Researcher: The target is an ArnR1-like winged helix-turn-helix domain-containing protein from Nitrososphaera viennensis: MLMKSFDPDIRVLCRLAEAFSNAISLKKTHLHLASRLRWDLFNKYIEWLCANNYVLTDGNTYCLTSSGKEMFAKCLEFNVYLYGQRRT

The starting binder is a nanobody: EVQLVESGGGLVQPGGSLRLSCAASGFTISDYNMSWVRQAPGKGLEWVSYIFGSSGTTNYADSVKGRFTISRDNSKNTLYLQMNSLRAEDTASYYCAREDSSKPGGKVWGQGTLVTVSS

Backbone model:
């Protein structure tokens, strides 16, 4: 399985991780709002998340996989190391 | 009125099996994404399994993958969790939920059913 050439911004991933903190699944529109991205860039993140099996979807709702939960947890942890205690 | 009623919990020995049922009323189960969530005594909620209403695609926590199976019978409007190879760490109250990702607090919960795995 090869990932697309895409370099996600860890701060965007942390915003998405925070959105999932109280929910196993979220609507696409909720994730879009949380991302604070333009729609076209947001869709690249969604494609990346799906391609790496971090989320599953029916087209409208996105559910975390176990690997997605782990990846988002690591993003939040790493963000603390780099930038201090923010967004926890 | 929308309701979810779990049943099928009980005391079982390690290595045993149970099937939990979640009878839904007030809505059609296949129109919604559904999940099982558990809470061990003194611990937080742990997501267990998820099924998409439209596709029937399933998703499992690593801790239960290969041992638990989520399924549904649309003719009975009922969600199931087949639990095999049960372990002491599976002891928990098990809740079914109708997922609603449109807002906080929009999720519908059952009252739960207790599963105790002990020799």
């Amino acid at each position: 399985m090869l990932m697309k050439s895409f370099d996600p911004d860890i701060r965007v991933l942390c915003r998405l991780a925070e959105a999932f903190s109280n929910a196993i699944s979220l609507k696409k529109t909720h994730l879009h709002l949380a991302s604070r991205l333009r729609w076209d860039l947001f869709n690249k993140y969604i494609e990346w998340l799906c391609a790496n099996n971090y989320v599953l979807t029916d087209g409208n709702t996105y559910c975390l996989t176990s690997s997605g939960k782990e990846m988002f947890a690591k993003c939040l942890e790493f963000n603390v190391y780099l930038y201090g205690q923010r967004r926890t | 009125e929308v309701q979810l009623v779990e049943s099928g919990g009980g005391l079982v020995q390690p290595g045993g099996s149970l099937r939990l049922s979640c009878a839904a009323s007030g809505f059609t189960i296949s129109d919604y994404n559904m999940s099982w969530v558990r809470q061990a005594p003194g611990k937080g909620l742990e997501w267990v399994s998820y099924i998409f209403g439209s596709s029937g695609t399933t998703n499992y926590a690593d801790s239960v993958k290969g041992r638990f199976t989520i399924s549904r019978d649309n003719s009975k409007n009922t969600l199931y969790l087949q639990m095999n190879s049960l372990r002491a760490e599976d002891t928990a109250s098990y809740y079914c939920a109708r997922e609603d990702s449109s807002k906080p607090g929009g999720k519908v919960w059952g009252q739960g059913t207790l599963v105790t795995v002990s020799s």

Where do they meet?

Modeller: Mainly along the target's strands and adjoining loops. Numbering each chain sequentially, binder W47 and Y50 rest on target I24, and Y50 also contacts S25 and C63. Binder F52 covers target L56, T57, D58, T61 and C63, while CDR3 reaches target L26 and K27. All structures and binding outcomes here are computed, not measured.

Researcher: Does making T57->I, N59->D and E99->G in the binder damage the interface?

Modeller: Yes, predicted binding suffers badly, with no reliable pose. Binder N59 originally contacts target L56 and T65 and hydrogen-bonds to the L64 backbone. Binder T57 only grazes target L56, as E99 does I24 and S25. Glycine might loosen CDR3, but the three effects cannot be separated.

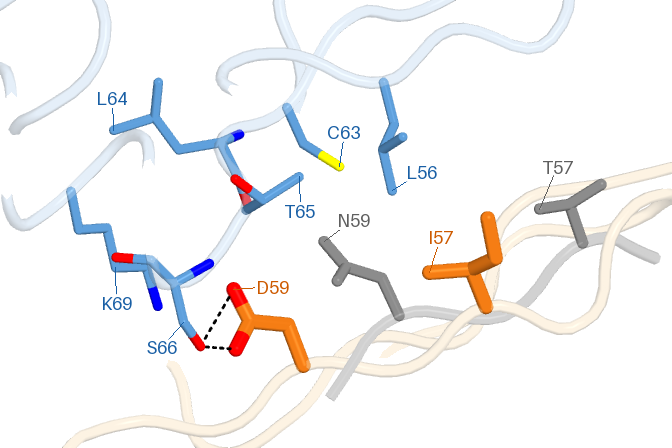
Binder N59->D and T57->I near target L56, L64 and T65, with old side chains gray, new ones orange and target residues blue. Throughout, dashed lines are the polar contacts of just the one model drawn; a bond that most other predictions lack is treated as absent in the text.

Researcher: Claim: a design with N33->V, S55->P and T57->I binds about as well as the start. True or false?

Modeller: False; it is predicted to bind far better and becomes the working design. Binder position 33 moves from brushing target D58 and T61 to packing against C63. Binder I57 settles against target L56 and D58, while position 55 still makes no lasting contact. Binder Y50 trades its hydrogen bond to target S25 for one to the L64 backbone, which N59 gives up, and E99 now rests on target I24. Replacing small polar groups with hydrocarbon plausibly suits the nonpolar L56 and C63, though the substitutions share the credit.

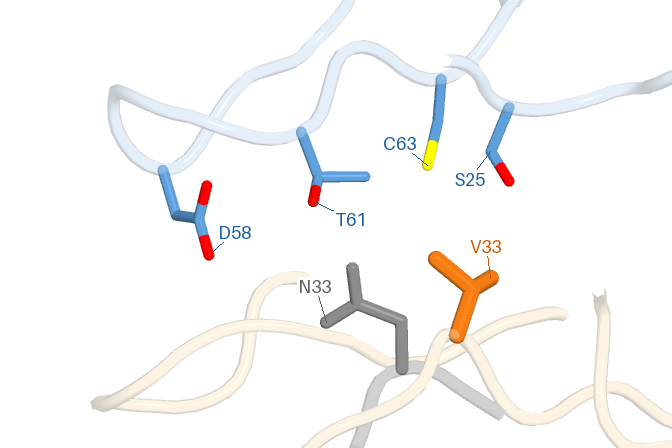
Binder N33->V beside target S25, D58, T61 and C63.

Researcher: How is binding affected by N59->D and S101->D?

Modeller: Positively, in the prediction, and both join the working design. Binder position 59 contacts target L56 either way. Binder S101 merely rests on target S25 and L26, whereas D101 keeps L26 and hydrogen-bonds to the K27 backbone and H30. A carboxylate is a good acceptor for such donors, making D101 the likelier contributor. With I57 and D59 now accommodated, suspicion for the first design's loss falls on E99->G, though the surrounding residues differ.

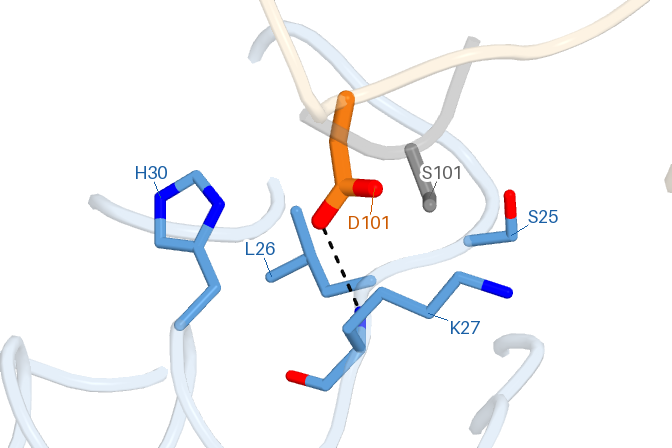
Binder S101->D beside target L26, K27 and H30.

Researcher: Is F52->I with D101->S an upgrade over the working design?

Modeller: No, it is a large predicted downgrade, without a dependable pose. Serine gives up the carboxylate that bonds to target K27 and H30. An earlier working design tolerates that serine, so I suspect losing binder F52's broad ring over the target strands also matters.

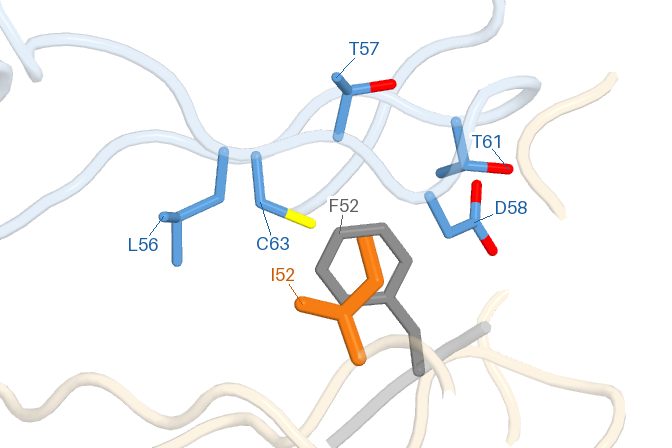
Binder F52->I beside target L56, T57, D58, T61 and C63.

Researcher: Do Y50->N and D101->Y harm the interface?

Modeller: Yes, computed binding falls sharply and the placement becomes uncertain. Binder Y50 lies against target I24, C63 and L64 and bonds to the L64 backbone, a span asparagine probably cannot cover. Tyrosine at 101 also puts a bulky neutral ring where a compact acid fits.

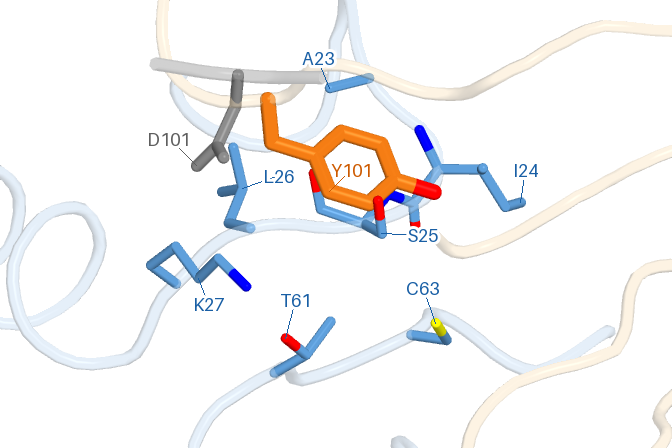
Binder D101->Y, overlaid on the earlier pose, near target S25, L26 and K27.

Researcher: Claim: F52->I, T58->I and D101->S leave binding about the same. True?

Modeller: False; predicted binding is far worse, with no convincing pose. Binder T58 only skims target L56. The other two substitutions already fare badly as a pair, and extra hydrocarbon at 58 does not rescue them.

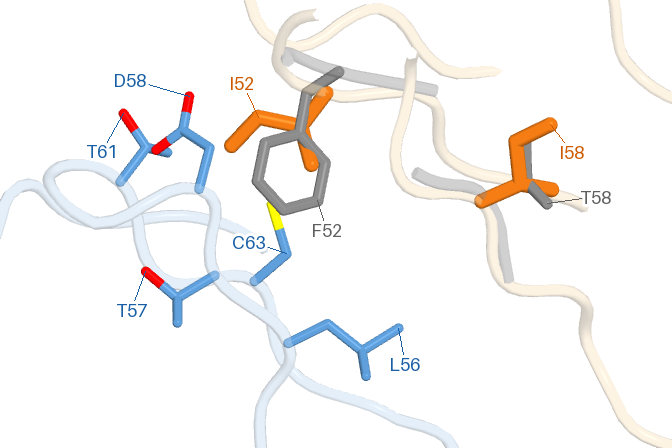
Binder F52->I and T58->I, overlaid on the earlier pose, near target L56, T57 and D58.

Researcher: What do Y50->H, I57->V and D101->E do to binding?

Modeller: They weaken it greatly in the model, leaving no settled pose. The changes look conservative, but histidine has less reach toward target L64, and valine offers less surface to L56 and D58. Glutamate keeps the charge yet may overshoot target K27 and H30. Any of these could be responsible.

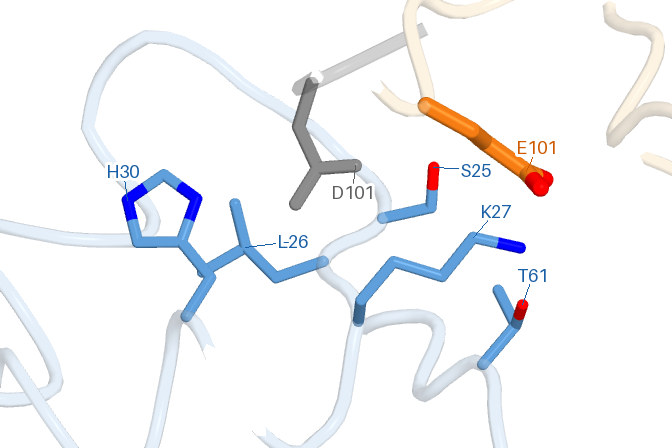
Binder D101->E, overlaid on the earlier pose, near target L26, K27 and H30.

Researcher: Is V33->F with F52->I an upgrade?

Modeller: No, it is a steep predicted downgrade, and the pose is unresolved. Binder V33 sits against target S25 and C63, and F52 shares C63. Moving the ring from 52 to 33 may crowd one spot while uncovering another, even with binder D101 intact.

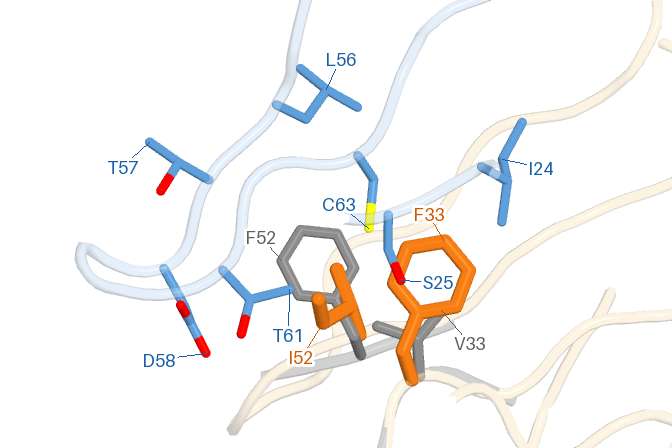
Binder F52->I and V33->F, overlaid on the earlier pose, near target S25, T61 and C63.

Researcher: Would G53->A and D59->I damage the interface?

Modeller: Yes, binding is expected to suffer severely, and no trustworthy pose emerges. Binder G53 hardly reaches target D58, and D59 rests on L56. Isoleucine seems a natural partner for leucine, so these contacts don't explain the loss. CDR2 may need glycine's backbone freedom.

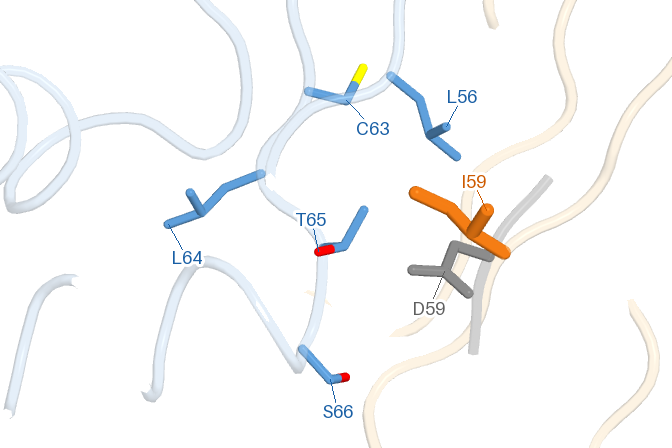
Binder D59->I near target L56, L64, T65 and S66.

Researcher: Claim: V33->F, F52->M and D59->N bind about as well as the working design. True or false?

Modeller: False; modelled binding is much poorer, with no clear placement. Asparagine at 59 already appears in an earlier working design, which points toward the other two. Phenylalanine may crowd target S25 and C63, while flexible methionine lacks the flat face that binder F52 lays across the strands.

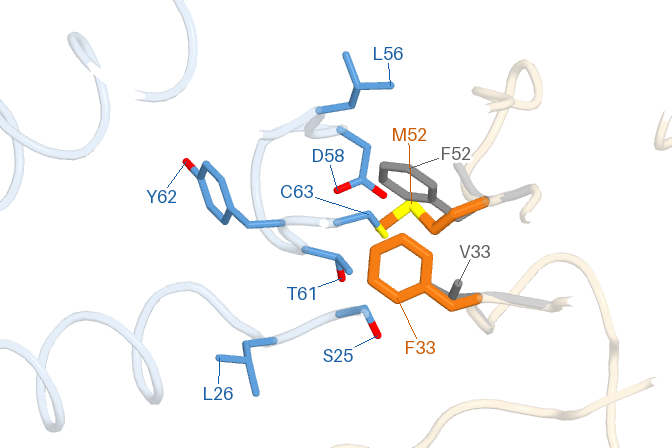
Binder V33->F and F52->M, overlaid on the earlier pose, near target S25, L56, T61 and C63.

Researcher: How does binding respond to F52->Y and D101->P?

Modeller: Very negatively, by prediction, and the pose is in doubt. Tyrosine keeps the ring but adds a hydroxyl needing room and a partner. Proline constrains CDR3 and cannot replace the side-chain bonds to target K27 and H30, so this pair cannot tell us whether tyrosine alone is tolerated.

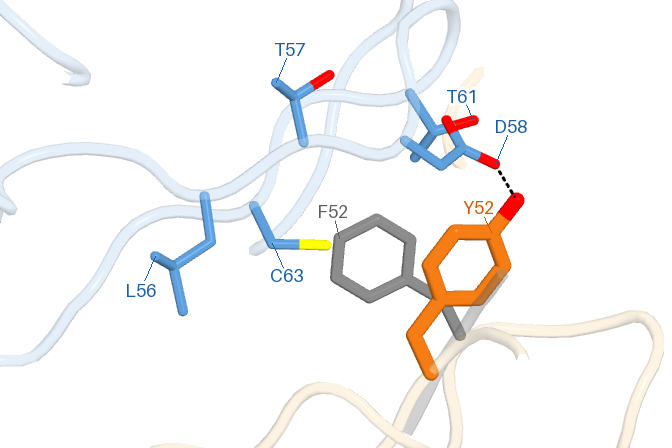
Binder F52->Y beside target L56, D58, T61 and C63.

Researcher: Do F52->M, D59->N and K107->Y improve on the working design?

Modeller: No, they are a major predicted step down, without a credible pose. Binder K107 has no persistent target contact, and both aspartate and asparagine at 59 can rest on target L56. Losing the ring at 52 is the simplest explanation, though an indirect effect through CDR3 remains possible.

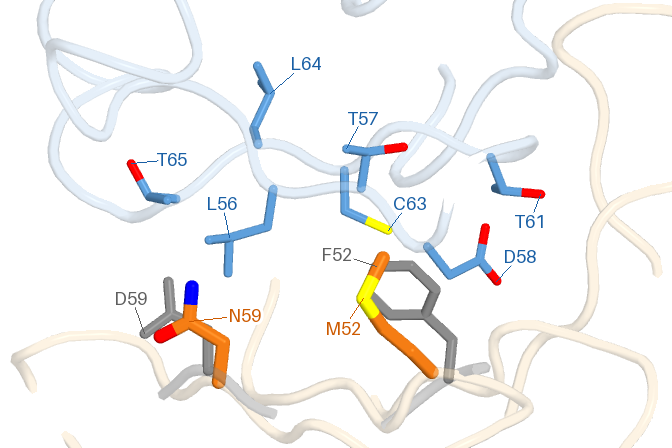
Binder F52->M and D59->N near target L56, T61, C63 and L64.

Researcher: Does F52->I with D101->G hurt the interface?

Modeller: Yes, predicted binding drops a long way, although a pose remains. Binder I52 keeps target T57, D58, T61 and C63 but misses L56. Binder G101 makes a backbone-to-backbone bond with target S25 in place of the contacts with L26, K27 and H30. Binder S102 and D59 gain bonds to the target K27 and S66 backbones respectively, but D59 leaves target L56 and I57 leaves D58. The new bonds apparently cannot make up for what is lost.

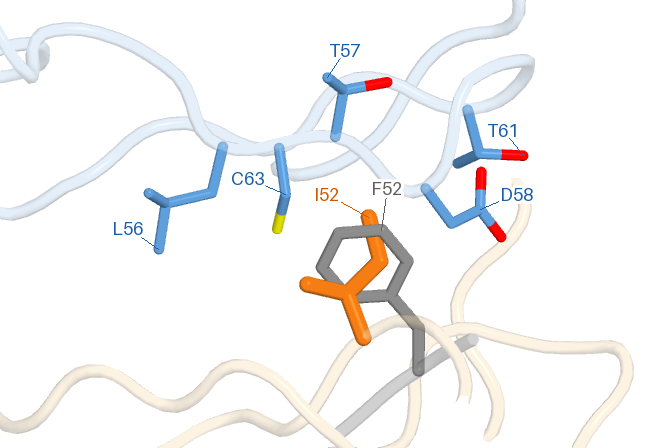
Binder F52->I among target L56, T57, D58, T61 and C63.

Researcher: Claim: V33->L, G53->L and D101->L make little difference to binding. True?

Modeller: False; computed binding is far weaker, with no firm pose. The larger side chains at 33 and 53 may crowd target C63 and D58. Leucine at 101 resembles aspartate in shape, but cannot accept hydrogen bonds from target K27 or H30.

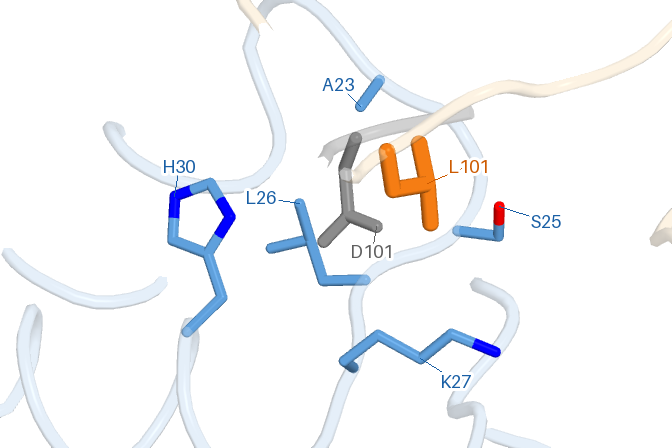
Binder D101->L, overlaid on the earlier pose, near target L26, K27 and H30.

Researcher: How is binding affected by Y50->W, T58->L and D101->S?

Modeller: Predicted binding is much worse, though the complex still has a defined pose. Binder W50 keeps the tyrosine's contacts and backbone bond, adding target L56 and T65, while L58 still only grazes L56. Binder D59 and D62 gain bonds to target S66. However, binder F52 and D59 lose target L56, and S101 rests on S25 and L26 without bonding to K27 or H30. The larger ring may displace its neighbours rather than add useful packing.

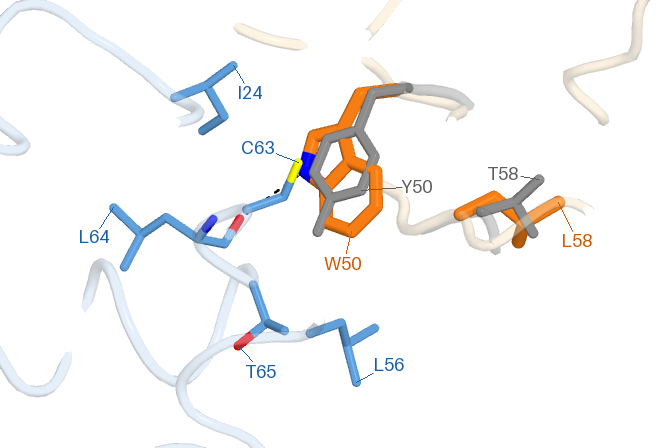
Binder Y50->W and T58->L near target I24, L56, C63, L64 and T65.

Researcher: Is F52->M with D59->R an upgrade?

Modeller: No, it is a large downgrade in the model, with the placement undetermined. Methionine again removes the ring from the target strands, and arginine puts a long positive side chain where a short one meets target L56. Either could disturb the fit.

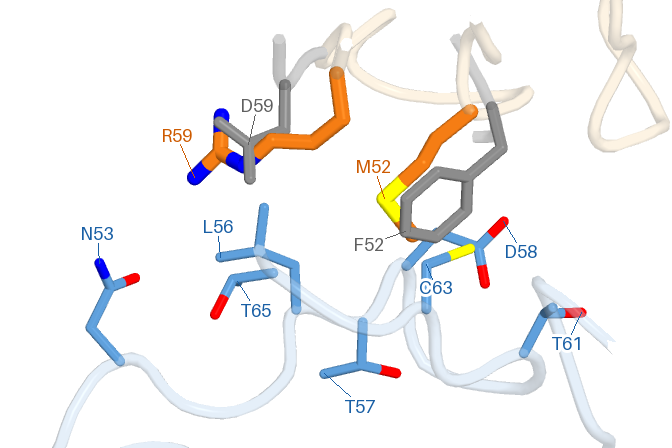
Binder F52->M and D59->R near target L56, T61, C63 and T65.

Researcher: Do Y50->Q, T58->R and E99->Y damage the interface?

Modeller: Yes, expected binding suffers heavily, and no pose is reliable. Binder Y50 and E99 both lie against target I24, so losing one ring and introducing another may upset that packing. Arginine also brings charge near target L56, which binder T58 scarcely contacts.

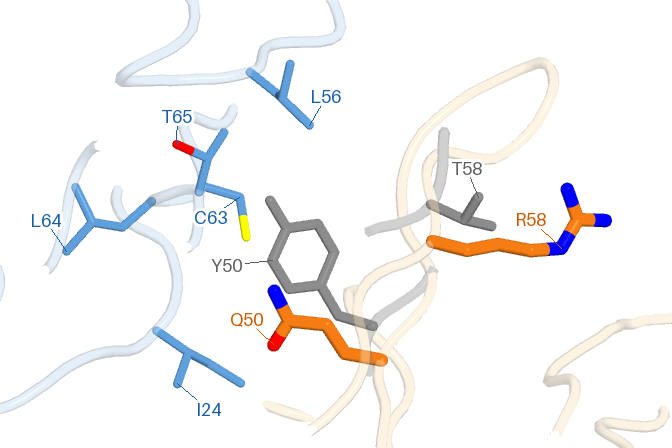
Binder Y50->Q and T58->R near target I24, L56, C63 and L64.

Researcher: Claim: I57->W, T58->V and E99->V match the working design. True or false?

Modeller: False; the prediction is far worse and offers no dependable pose. Tryptophan may be too large for binder I57's place against target L56 and D58. Valine is close to threonine in size, but at 99 it shortens the side chain reaching target I24. The cause isn't isolated.

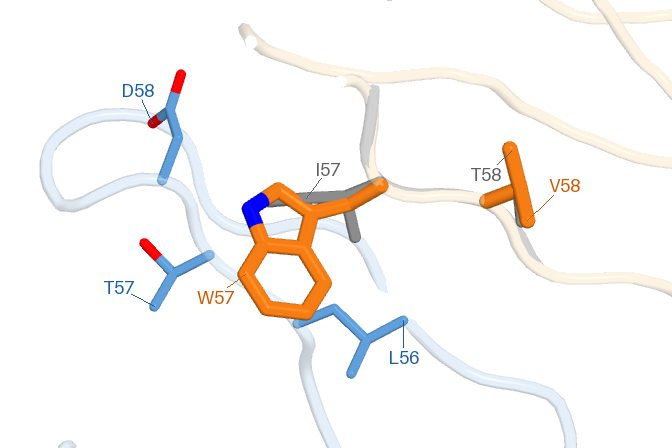
Binder I57->W and T58->V, overlaid on the earlier pose, near target L56, T57 and D58.

Researcher: What happens to binding with Y50->F, F52->G and D101->E?

Modeller: It declines sharply in the prediction, with no secure pose. Phenylalanine lacks the hydroxyl that presumably bonds to the target L64 backbone, glycine strips away the side chain covering the strands, and glutamate lengthens the acid facing K27 and H30. Three main contacts change at once.

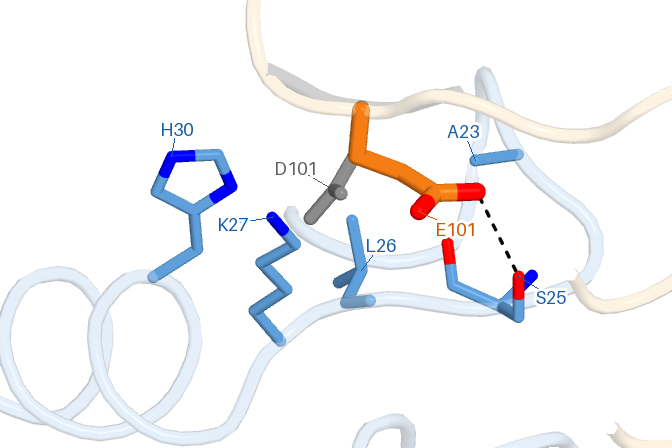
Binder D101->E near target L26, K27 and H30.

Researcher: Which design comes out best overall?

Modeller: The one carrying N33->V, S55->P, T57->I, N59->D and S101->D, with a confidently modelled interface and far better predicted binding than the start: EVQLVESGGGLVQPGGSLRLSCAASGFTISDYVMSWVRQAPGKGLEWVSYIFGSPGITDYADSVKGRFTISRDNSKNTLYLQMNSLRAEDTASYYCAREDDSKPGGKVWGQGTLVTVSS

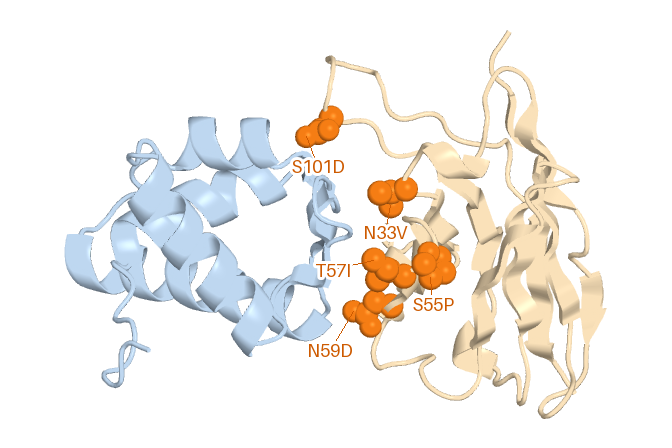
The whole final complex, target pale blue and binder pale orange, with side chains that differ from the start as orange spheres.

Researcher: What does this target want from a binder?

Modeller: The predictions favor close packing across its strands, anchored by hydrogen bonds. Binder F52 supplies a flat ring over target L56, T57, D58, T61 and C63. Binder Y50 covers target I24 and C63 and bonds to the L64 backbone, with W47 and E99 also against I24. Modest aliphatic side chains, binder V33 and I57, suit target C63 and L56 respectively. Binder D101 offers a short acid to the target K27 backbone and H30, while binder D59 rests on target L56 and the Y60 backbone bonds to target S66.

They disfavor replacing either ring at 50 or 52, enlarging 33, 53 or 57, and exchanging D101, even for glutamate. Because every substitution comes with others, these are preferences inferred from combinations, firmest for the repeatedly changed positions 50, 52 and 101.